# Reshaping a nanobody interface

The target was a dinitrogenase iron-molybdenum cofactor biosynthesis domain-containing protein from Planctomycetota.

Target sequence: MKVAISVWQNKISSVFDFADKLLLIDLENGIEKSRKEITLTEQSGPERAARLRRLGVHVLICGAISRALAEMLTSSGIQVLSFLAGSTEQILAAYKTGNLSLPQYALPNVWVGAPRGFRRRRARRGRRR

Starting nanobody, numbered sequentially along the chain: QVQLVESGGGLVQAGGSLRLSCAASGATSKFYYDTWFRQAPGKEREFVAAVRRSDGSTTYLPSVKGRFTISRDNAKNTVYLQMSSLKPEDTAVYYCGGGEPFPGVISGFVIYWGQGTQVTVSS

Structure prediction before any mutation:
């Protein structure tokens, strides 16, 4: 499984639409097999979405993301975890342990009093038919 | 279609106050959050404040907490950012945004952006 993390100076980039860097991580059964940092030179949403498709990304972990870009990514089968903040390593560790829904990893505003949408890992799986 | 239009930016001296407005139109009833972000020259756009529509709870960037207040007027479909005790480091283009759930976004929301309004704080 290939996970892309939108990064800026060892932290999650605040807005994916304008991010310059991705950290690509190959995970196999929750174990990191490799990682590579790449530069996103693509400036438009369609070009960024196409780049992630060419890279074979399965999951994008990012900060804020526009509806238009998220729509292009999700229609391509890429899962998006958005509105996250924190150090890249803390976010990756939380992802591997299923704790990414904890309030400390959210942008401060979207998780204040936010109840179940981000804390329900089973709800994520339950969207399968 | 969603349209967000910011206003109220301008030049203000350090220590001063300014109120930004974000008038929303179109299908904005689906927003769960109203937000403000800002972008200074050469920096990333960064989160400033948000309000959750369901209960009015608010969250702020730590460096603006206690100085800025986000609020919403439901009748006018307008979001405000009251800024006080302004500092030169608050100089930026301020963008309002609306956050809504979206299929395939497993955690978090997607955001709609306004066009931005410039705030310049002179020392």
């Amino acid at each position: 499984m290939k996970v892309a993390i939108s990064v800026w100076q060892n932290k999650i980039s605040s807005v994916f639409d304008f991010a310059d860097k991705l950290l690509l991580i190959d995970l196999e059964n929750g174990i990191e097999k490799s990682r590579k940092e790449i530069t996103l030179t693509e400036q438009s949403g369609p070009e960024r979405a196409a780049r992630l498709r060419r890279l074979g990304v399965h999951v994008l972990i990012c900060g804020a993301i526009s509806r238009a870009l998220a729509e292009m990514l999700t229609s391509s089968g890429i899962q998006v975890l958005s509105f996250l903040a924190g150090s890249t390593e803390q976010i990756l560790a939380a992802y591997k342990t299923g704790n990414l829904s904890l309030p400390q990893y959210a942008l401060p505003n979207v998780w204040v009093g936010a109840p179940r949408g981000f804390r329900r890992r089973r709800a994520r799986r339950g969207r399968r038919r | 279609q969603v349209q967000l239009v910011e206003s109220g930016g301008g030049l203000v001296q350090a220590g001063g106050s300014l109120r930004l407005s974000c008038a929303a139109s179109g299908a904005t009833s689906k927003f769960y959050y109203d937000t403000w972000f800002r972008q200074a020259p050469g920096k990333e756009r960064e989160f400033v404040a948000a309000v959750r529509r369901s209960d009015g709870s608010t969250t702020y960037l730590p460096s603006v907490k206690g100085r800025f207040t986000i609020s919403r007027d439901n009748a006018k479909n307008t979001v405000y950012l009251q800024m006080s005790s302004l500092k030169p480091e608050d100089t930026a283009v301020y963008y309002c945004g609306g956050g809504e759930p979206f299929p395939g976004v497993i955690s978090g929301f997607v955001i709609y952006w306004g066009q931005g309004t410039q705030v310049t704080v002179s020392s």

All structures and binding effects described here were predicted by computation, and none were measured.

## The middle of CDR3

The first round put tyrosine in place of the binder's Phe102. The complex was predicted to bind about as tightly as the starting one. Either ring lay against target Arg67 and Glu71, and the added hydroxyl found no steady partner. The starting sequence remained the working design.

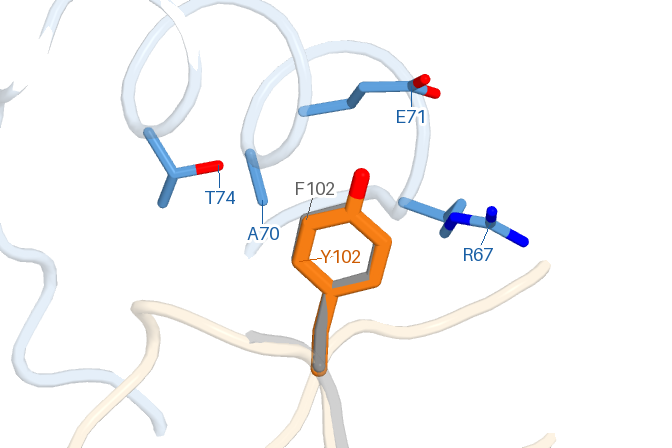
Tyrosine in place of Phe102 near target Arg67 and Glu71, with the old side chain gray, the new one orange and target residues blue. In every panel, a dashed line is a polar contact in that particular model; the text follows the consensus of the predictions, so the two can differ.

With valine in place of Ile106, the modelled binder held the target about as firmly. The shorter side chain still reached target Gln79 and Leu81, and the backbone still hydrogen-bonded to target Val80. Isoleucine's extra carbon seemed dispensable, but the mutation was not kept.

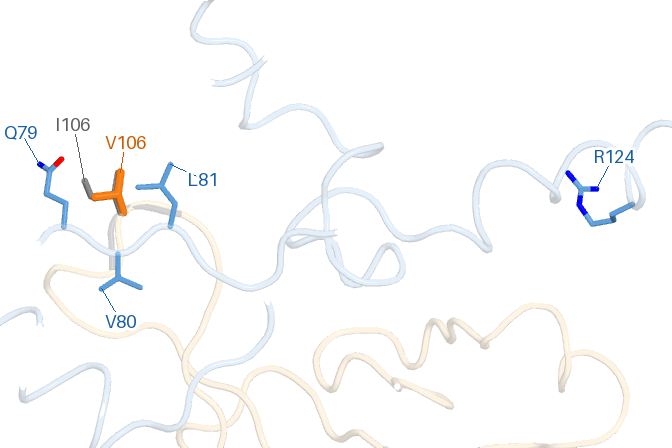
Valine in place of Ile106, beside target Gln79, Val80 and Leu81.

## The CDR2 edge

For the variant with tyrosine in place of Thr58, predicted affinity held steady. Neither residue made a lasting contact with the target, so the larger ring apparently had nothing to add. Threonine stayed.

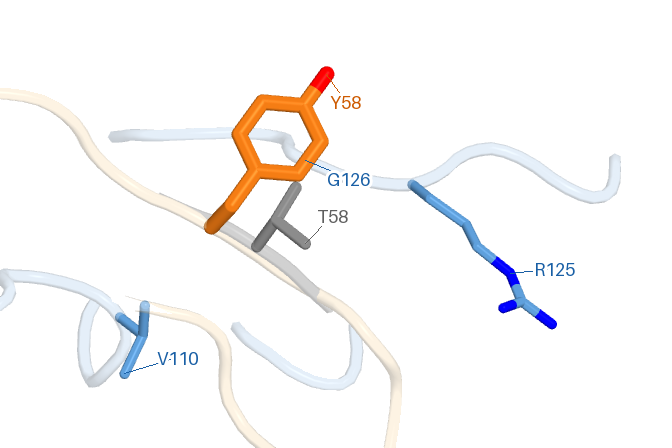
Tyrosine in place of Thr58, with target Val110, Arg125 and Gly126.

After isoleucine went in place of Thr59, the binder showed a predicted loss in affinity. Threonine had hydrogen-bonded to the backbone of target Pro108 and rested against that proline and Asn109. Isoleucine, which has no hydroxyl, only grazed them, and some packing elsewhere disappeared. A small polar residue seemed a better fit, and Thr59 was retained.

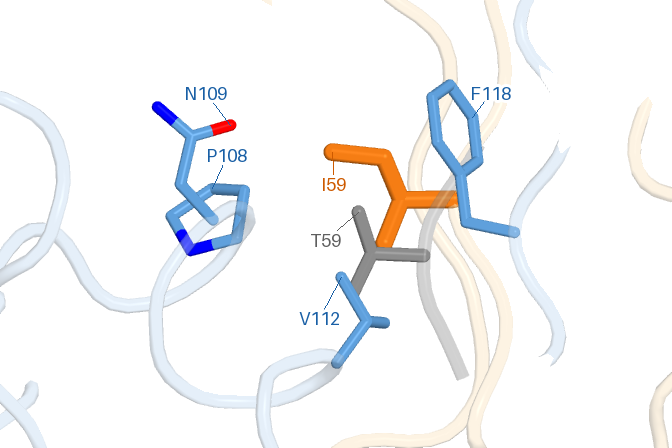
Isoleucine in place of Thr59, near target Pro108 and Asn109.

## CDR3 along the target's strand

The next round combined tyrosine in place of Phe102 with isoleucine in place of Ser107. The complex was predicted to bind more tightly, and both mutations entered the working design.

Serine had touched target Leu81 and Phe118. Isoleucine gave up Phe118 but reached target Leu100, Ser101 and Trp111, while its backbone added hydrogen bonding to target Ser82. Because Tyr102 alone had made little difference, the gain probably came from Ile107 covering this largely hydrophobic patch.

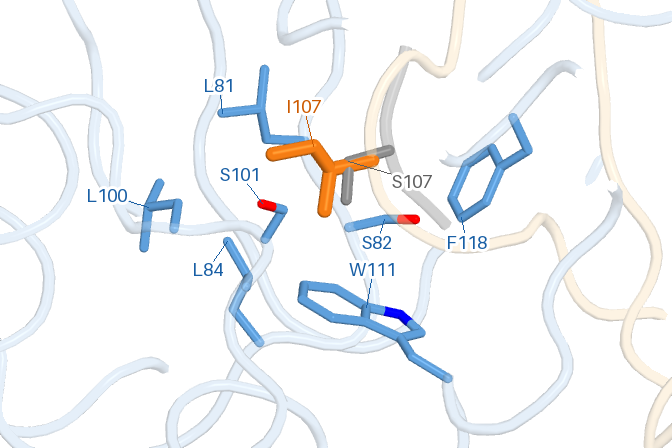
Isoleucine in place of Ser107, among target Leu81, Ser82, Leu100, Ser101 and Trp111.

With tyrosine in place of Ile107, the modelled binder held the target less firmly than the new working design. The ring still met target Leu81, Leu100 and Ser101, but the backbone bonding shifted: binder residues 107 and 109 let go of target Ser82, and binder Gly108 paired with it instead. The bulkier side chain may have displaced the loop, and isoleucine stayed.

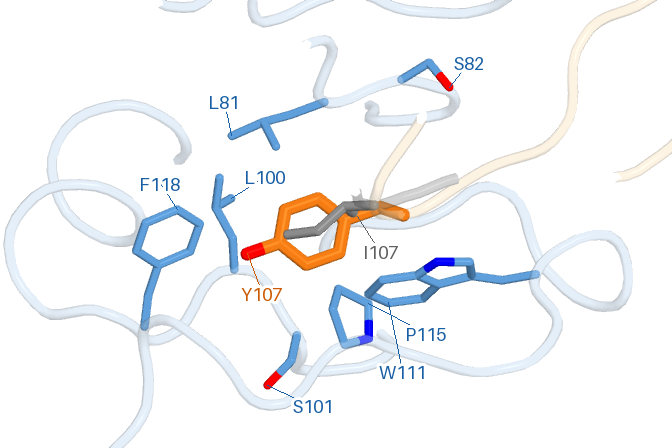
Tyrosine in place of Ile107, with target Leu81, Ser82, Leu100, Ser101 and Trp111.

For the variant with valine in place of Ile106 and threonine in place of Gly108, predicted affinity declined. Where glycine had made only glancing contact, threonine hydrogen-bonded to target Ser82 and pressed against target Phe83 and Trp111. However, binder Ile107 lost its backbone pairing with Ser82, and binder Thr59 lost its bond to target Pro108. Valine had been harmless in the starting design, making threonine the likelier cause, though it was not tested alone. Neither was kept.

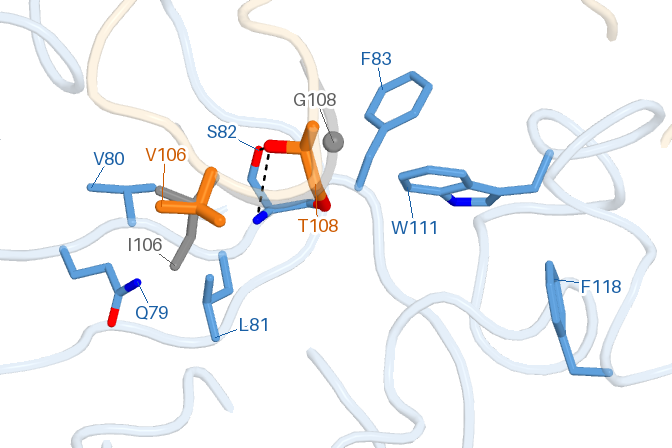
Valine in place of Ile106 and threonine in place of Gly108, along target Gln79 to Phe83 and Trp111.

After alanine went in place of Tyr33 in CDR1 and threonine in place of Ile106, predicted affinity was on a par with the working design. Alanine gave up most of tyrosine's contact with target Val110. Threonine kept the backbone bond to target Val80 and added a hydrogen bond to target Gln79. The mutations may have been individually neutral or may have cancelled out, and both were set aside.

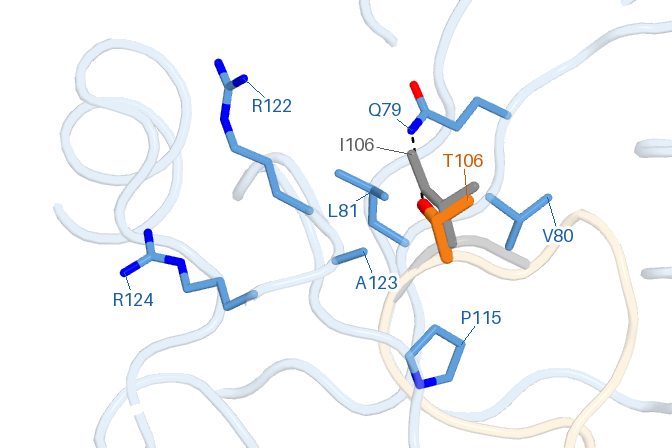
Threonine in place of Ile106, beside target Gln79, Val80 and Leu81.

## The base of CDR3

Leucine in place of Gly99 gave a complex predicted to bind more tightly. Glycine had made no steady target contact, whereas leucine reached target Phe83, a ring that binder Phe109 and Ile111 had touched from the start. Covering more of this nonpolar surface plausibly outweighed the framework contacts lost at binder Phe37 and Glu44. Leu99 joined the working design.

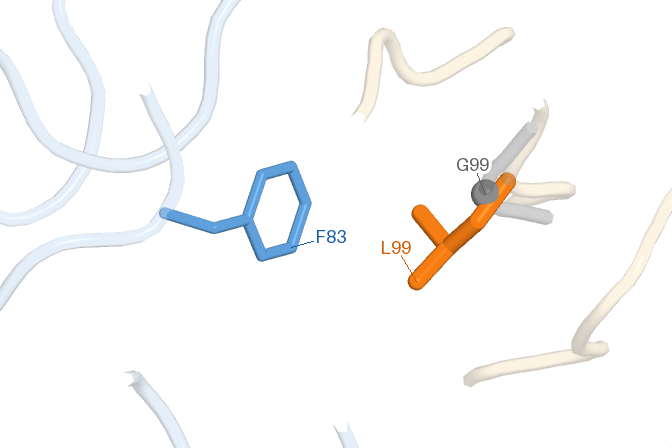
Leucine in place of Gly99, next to target Phe83.

## The loops around the target's strand and helix

With lysine in place of Arg52 and serine in place of Ile107, the modelled binder held the target less firmly. Arginine, in CDR2, had touched target Val112 and hydrogen-bonded to its backbone, while lysine made no steady contact. Serine lost the packing against target Leu81, Leu100, Ser101 and Phe118, along with the backbone bonds to target Ser82. Either mutation could have contributed, and both were dropped.

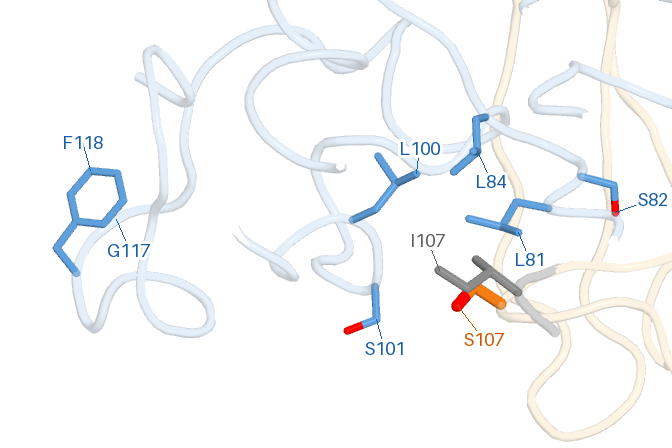
Serine in place of Ile107, with target Leu81, Ser82, Leu100, Ser101 and Phe118.

For the variant with leucine in place of Gly104 in CDR3, computed affinity fell. Glycine had paired with the backbone of target Val80. Leucine instead leaned on Thr74 in the target's helix, and binder Val110 lost touch with target Ala70. Making room for a side chain appeared to disturb the loop, so glycine stayed.

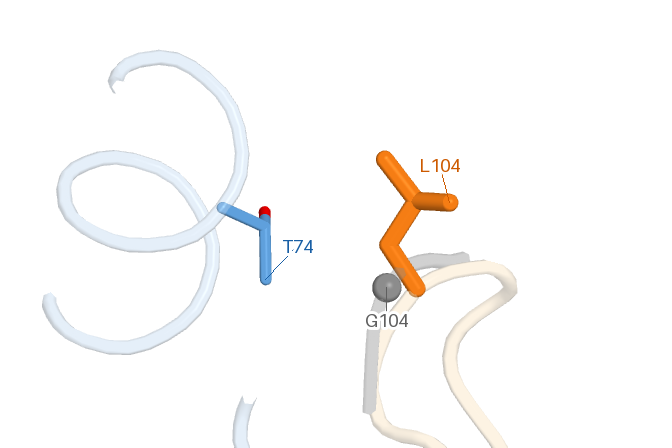
Leucine in place of Gly104, beside target Thr74.

After phenylalanine went in place of Tyr112, at the end of CDR3, predicted affinity was about level with the working design. The ring still lay against target Arg67 but could no longer hydrogen-bond to it. That bond seemed to be worth little, as is common where water can substitute. The working design kept tyrosine.

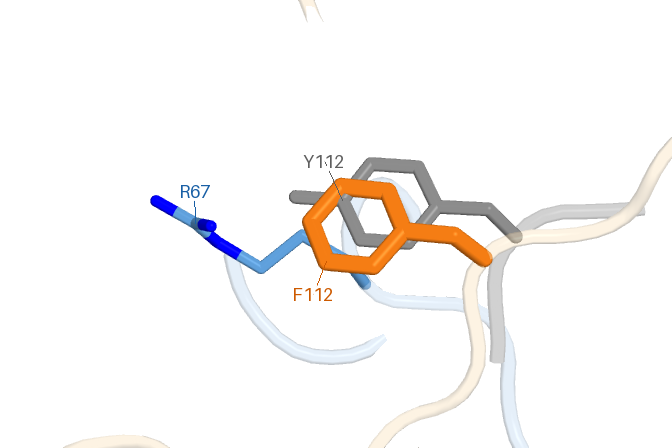
Phenylalanine in place of Tyr112, beside target Arg67.

Another round paired isoleucine in place of Gly108 with phenylalanine in place of Tyr112. The complex was predicted to bind far less tightly and was discarded. Isoleucine reached target Val80, but binder Gly104 and Val105 lost their contacts with that residue, and binder Ile106 came away from target Gln79. Phe112 again lacked the hydrogen bond to target Arg67, a loss tolerated on its own. That pointed to Ile108, whose branched side chain probably disrupted the loop's fit along the strand.

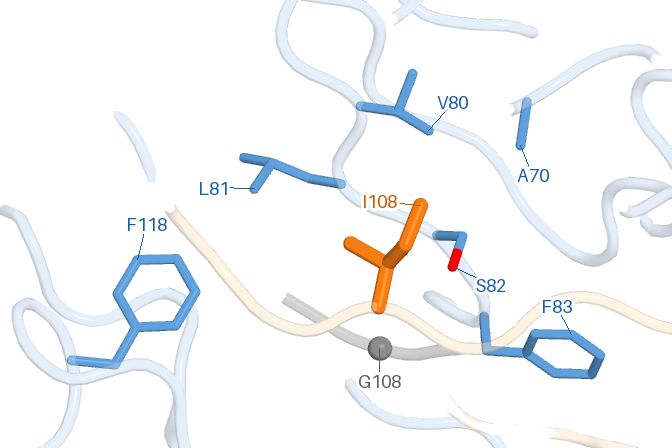
Isoleucine in place of Gly108, with target Val80, Leu81, Ser82 and Phe83.

With arginine in place of Ile107, the modelled binder held the target less firmly. Of this position's contacts, only target Ser101 remained: the hydrophobic packing and the backbone bonds to target Ser82 were gone. A long, charged side chain seemed poorly suited to a patch lined with leucines, and it was not adopted.

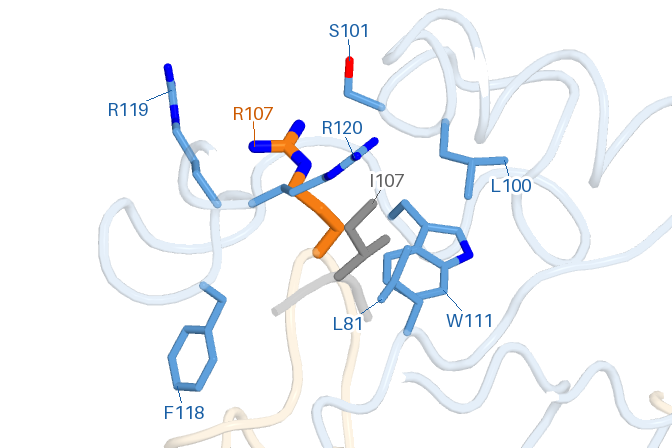
Arginine in place of Ile107, near target Leu81, Leu100, Ser101 and Phe118.

For the variant with phenylalanine in place of Gly104, predicted affinity declined. Like leucine, it met target Thr74 while losing the backbone bond to target Val80, and binder Val110 again left target Ala70. Hydrogen bonds also shifted in the framework and CDR2, suggesting a wider adjustment. The working design was unchanged.

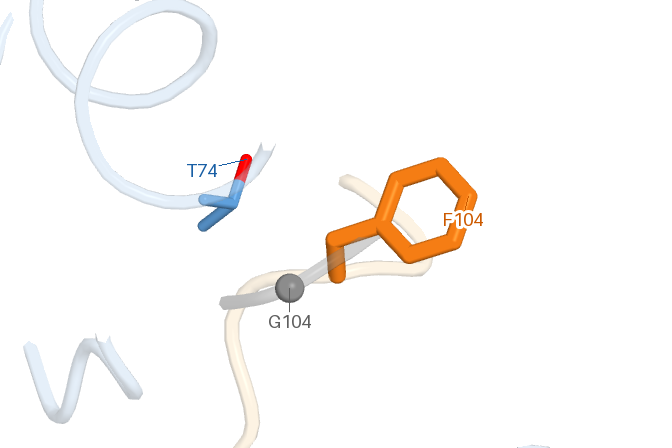
Phenylalanine in place of Gly104, beside target Thr74.

After arginine went in place of Gly104, the binder showed a predicted loss in affinity, and glycine was retained. Arginine touched target Thr74, hydrogen-bonded to its backbone and preserved the pairing with target Val80. Losing that pairing therefore could not explain all three results at this position. Each replacement had brought a side chain against Thr74 and separated binder Val110 from target Ala70, so crowding near the helix, or a need for glycine's flexibility, was a more consistent explanation.

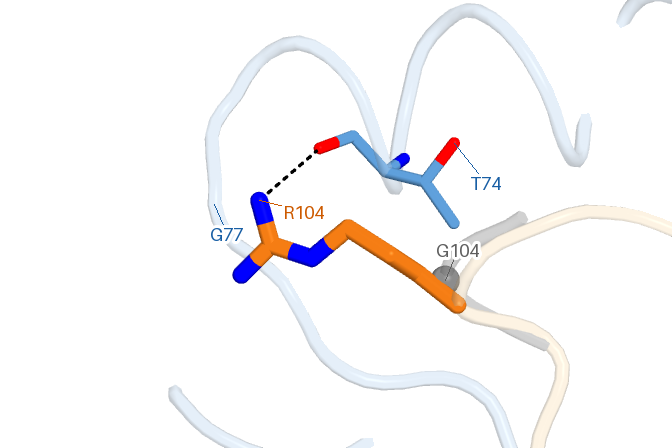
Arginine in place of Gly104, near target Thr74 and Gly77.

Proline in place of Ile106 gave a complex predicted to bind more tightly, and it was carried into the working design. Proline kept the contact with target Gln79 and added target Leu81, while binder Phe37 regained target Ala64. Having no amide hydrogen, proline cannot donate a backbone hydrogen bond, and this position's bond to target Val80 disappeared. Binder Ile107 also lost some of its bonding to target Ser82.

The contacts alone did not explain the gain, since valine had earlier touched Gln79 and Leu81 without benefit. Proline's ring may have stiffened the loop in a shape that suited the target.

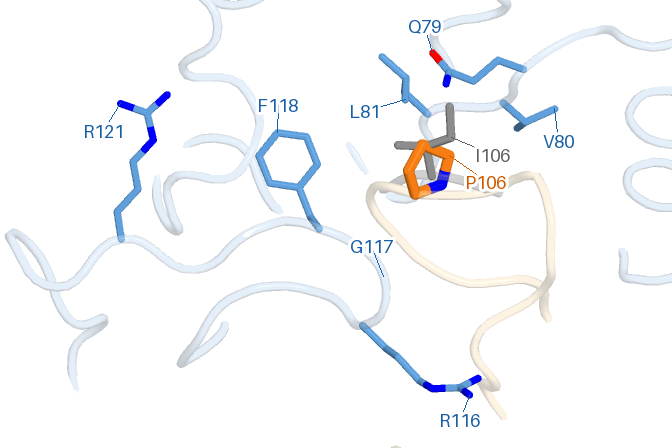
Proline in place of Ile106, beside target Gln79, Val80 and Leu81.

## The whole interface

The best design carried leucine in place of Gly99, tyrosine in place of Phe102, proline in place of Ile106 and isoleucine in place of Ser107. It was predicted to bind far more tightly than the starting nanobody, and its interface was modelled with confidence.

Final sequence: QVQLVESGGGLVQAGGSLRLSCAASGATSKFYYDTWFRQAPGKEREFVAAVRRSDGSTTYLPSVKGRFTISRDNAKNTVYLQMSSLKPEDTAVYYCGGLEPYPGVPIGFVIYWGQGTQVTVSS

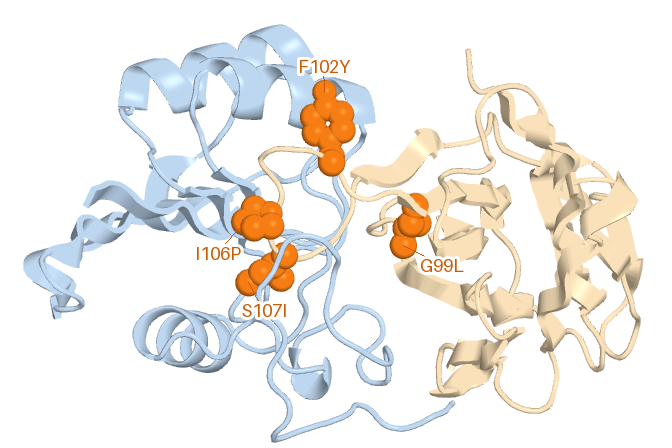
The final complex, with the target pale blue, the binder pale orange and the side chains that differ from the start as orange spheres.

The predictions favored a CDR3 anchored through its backbone, with binder Gly104 bonded to target Val80, binder Ile107 and Phe109 to target Ser82, and binder Ile111 to target Ile65 and Arg67. Outside that loop, binder Glu44 and Arg45 held the region around target Ser14, and binder Thr59, which fared better than isoleucine, rested on target Pro108.

On this frame, the preferred side chains were nonpolar and moderate in size: leucine at binder position 99 against target Phe83, proline at 106 against target Gln79 and Leu81, and isoleucine at 107 against target Leu81 and Leu100. Either phenylalanine or tyrosine served at binder positions 102 and 112, beside target Arg67.

The predictions argued against tyrosine or arginine at binder position 107, and probably serine too. They favored keeping glycine at 104 and, on the evidence of paired mutations, at 108. Larger residues at those two positions made new contacts of their own, but each such variant lost existing contacts and was predicted to bind less tightly.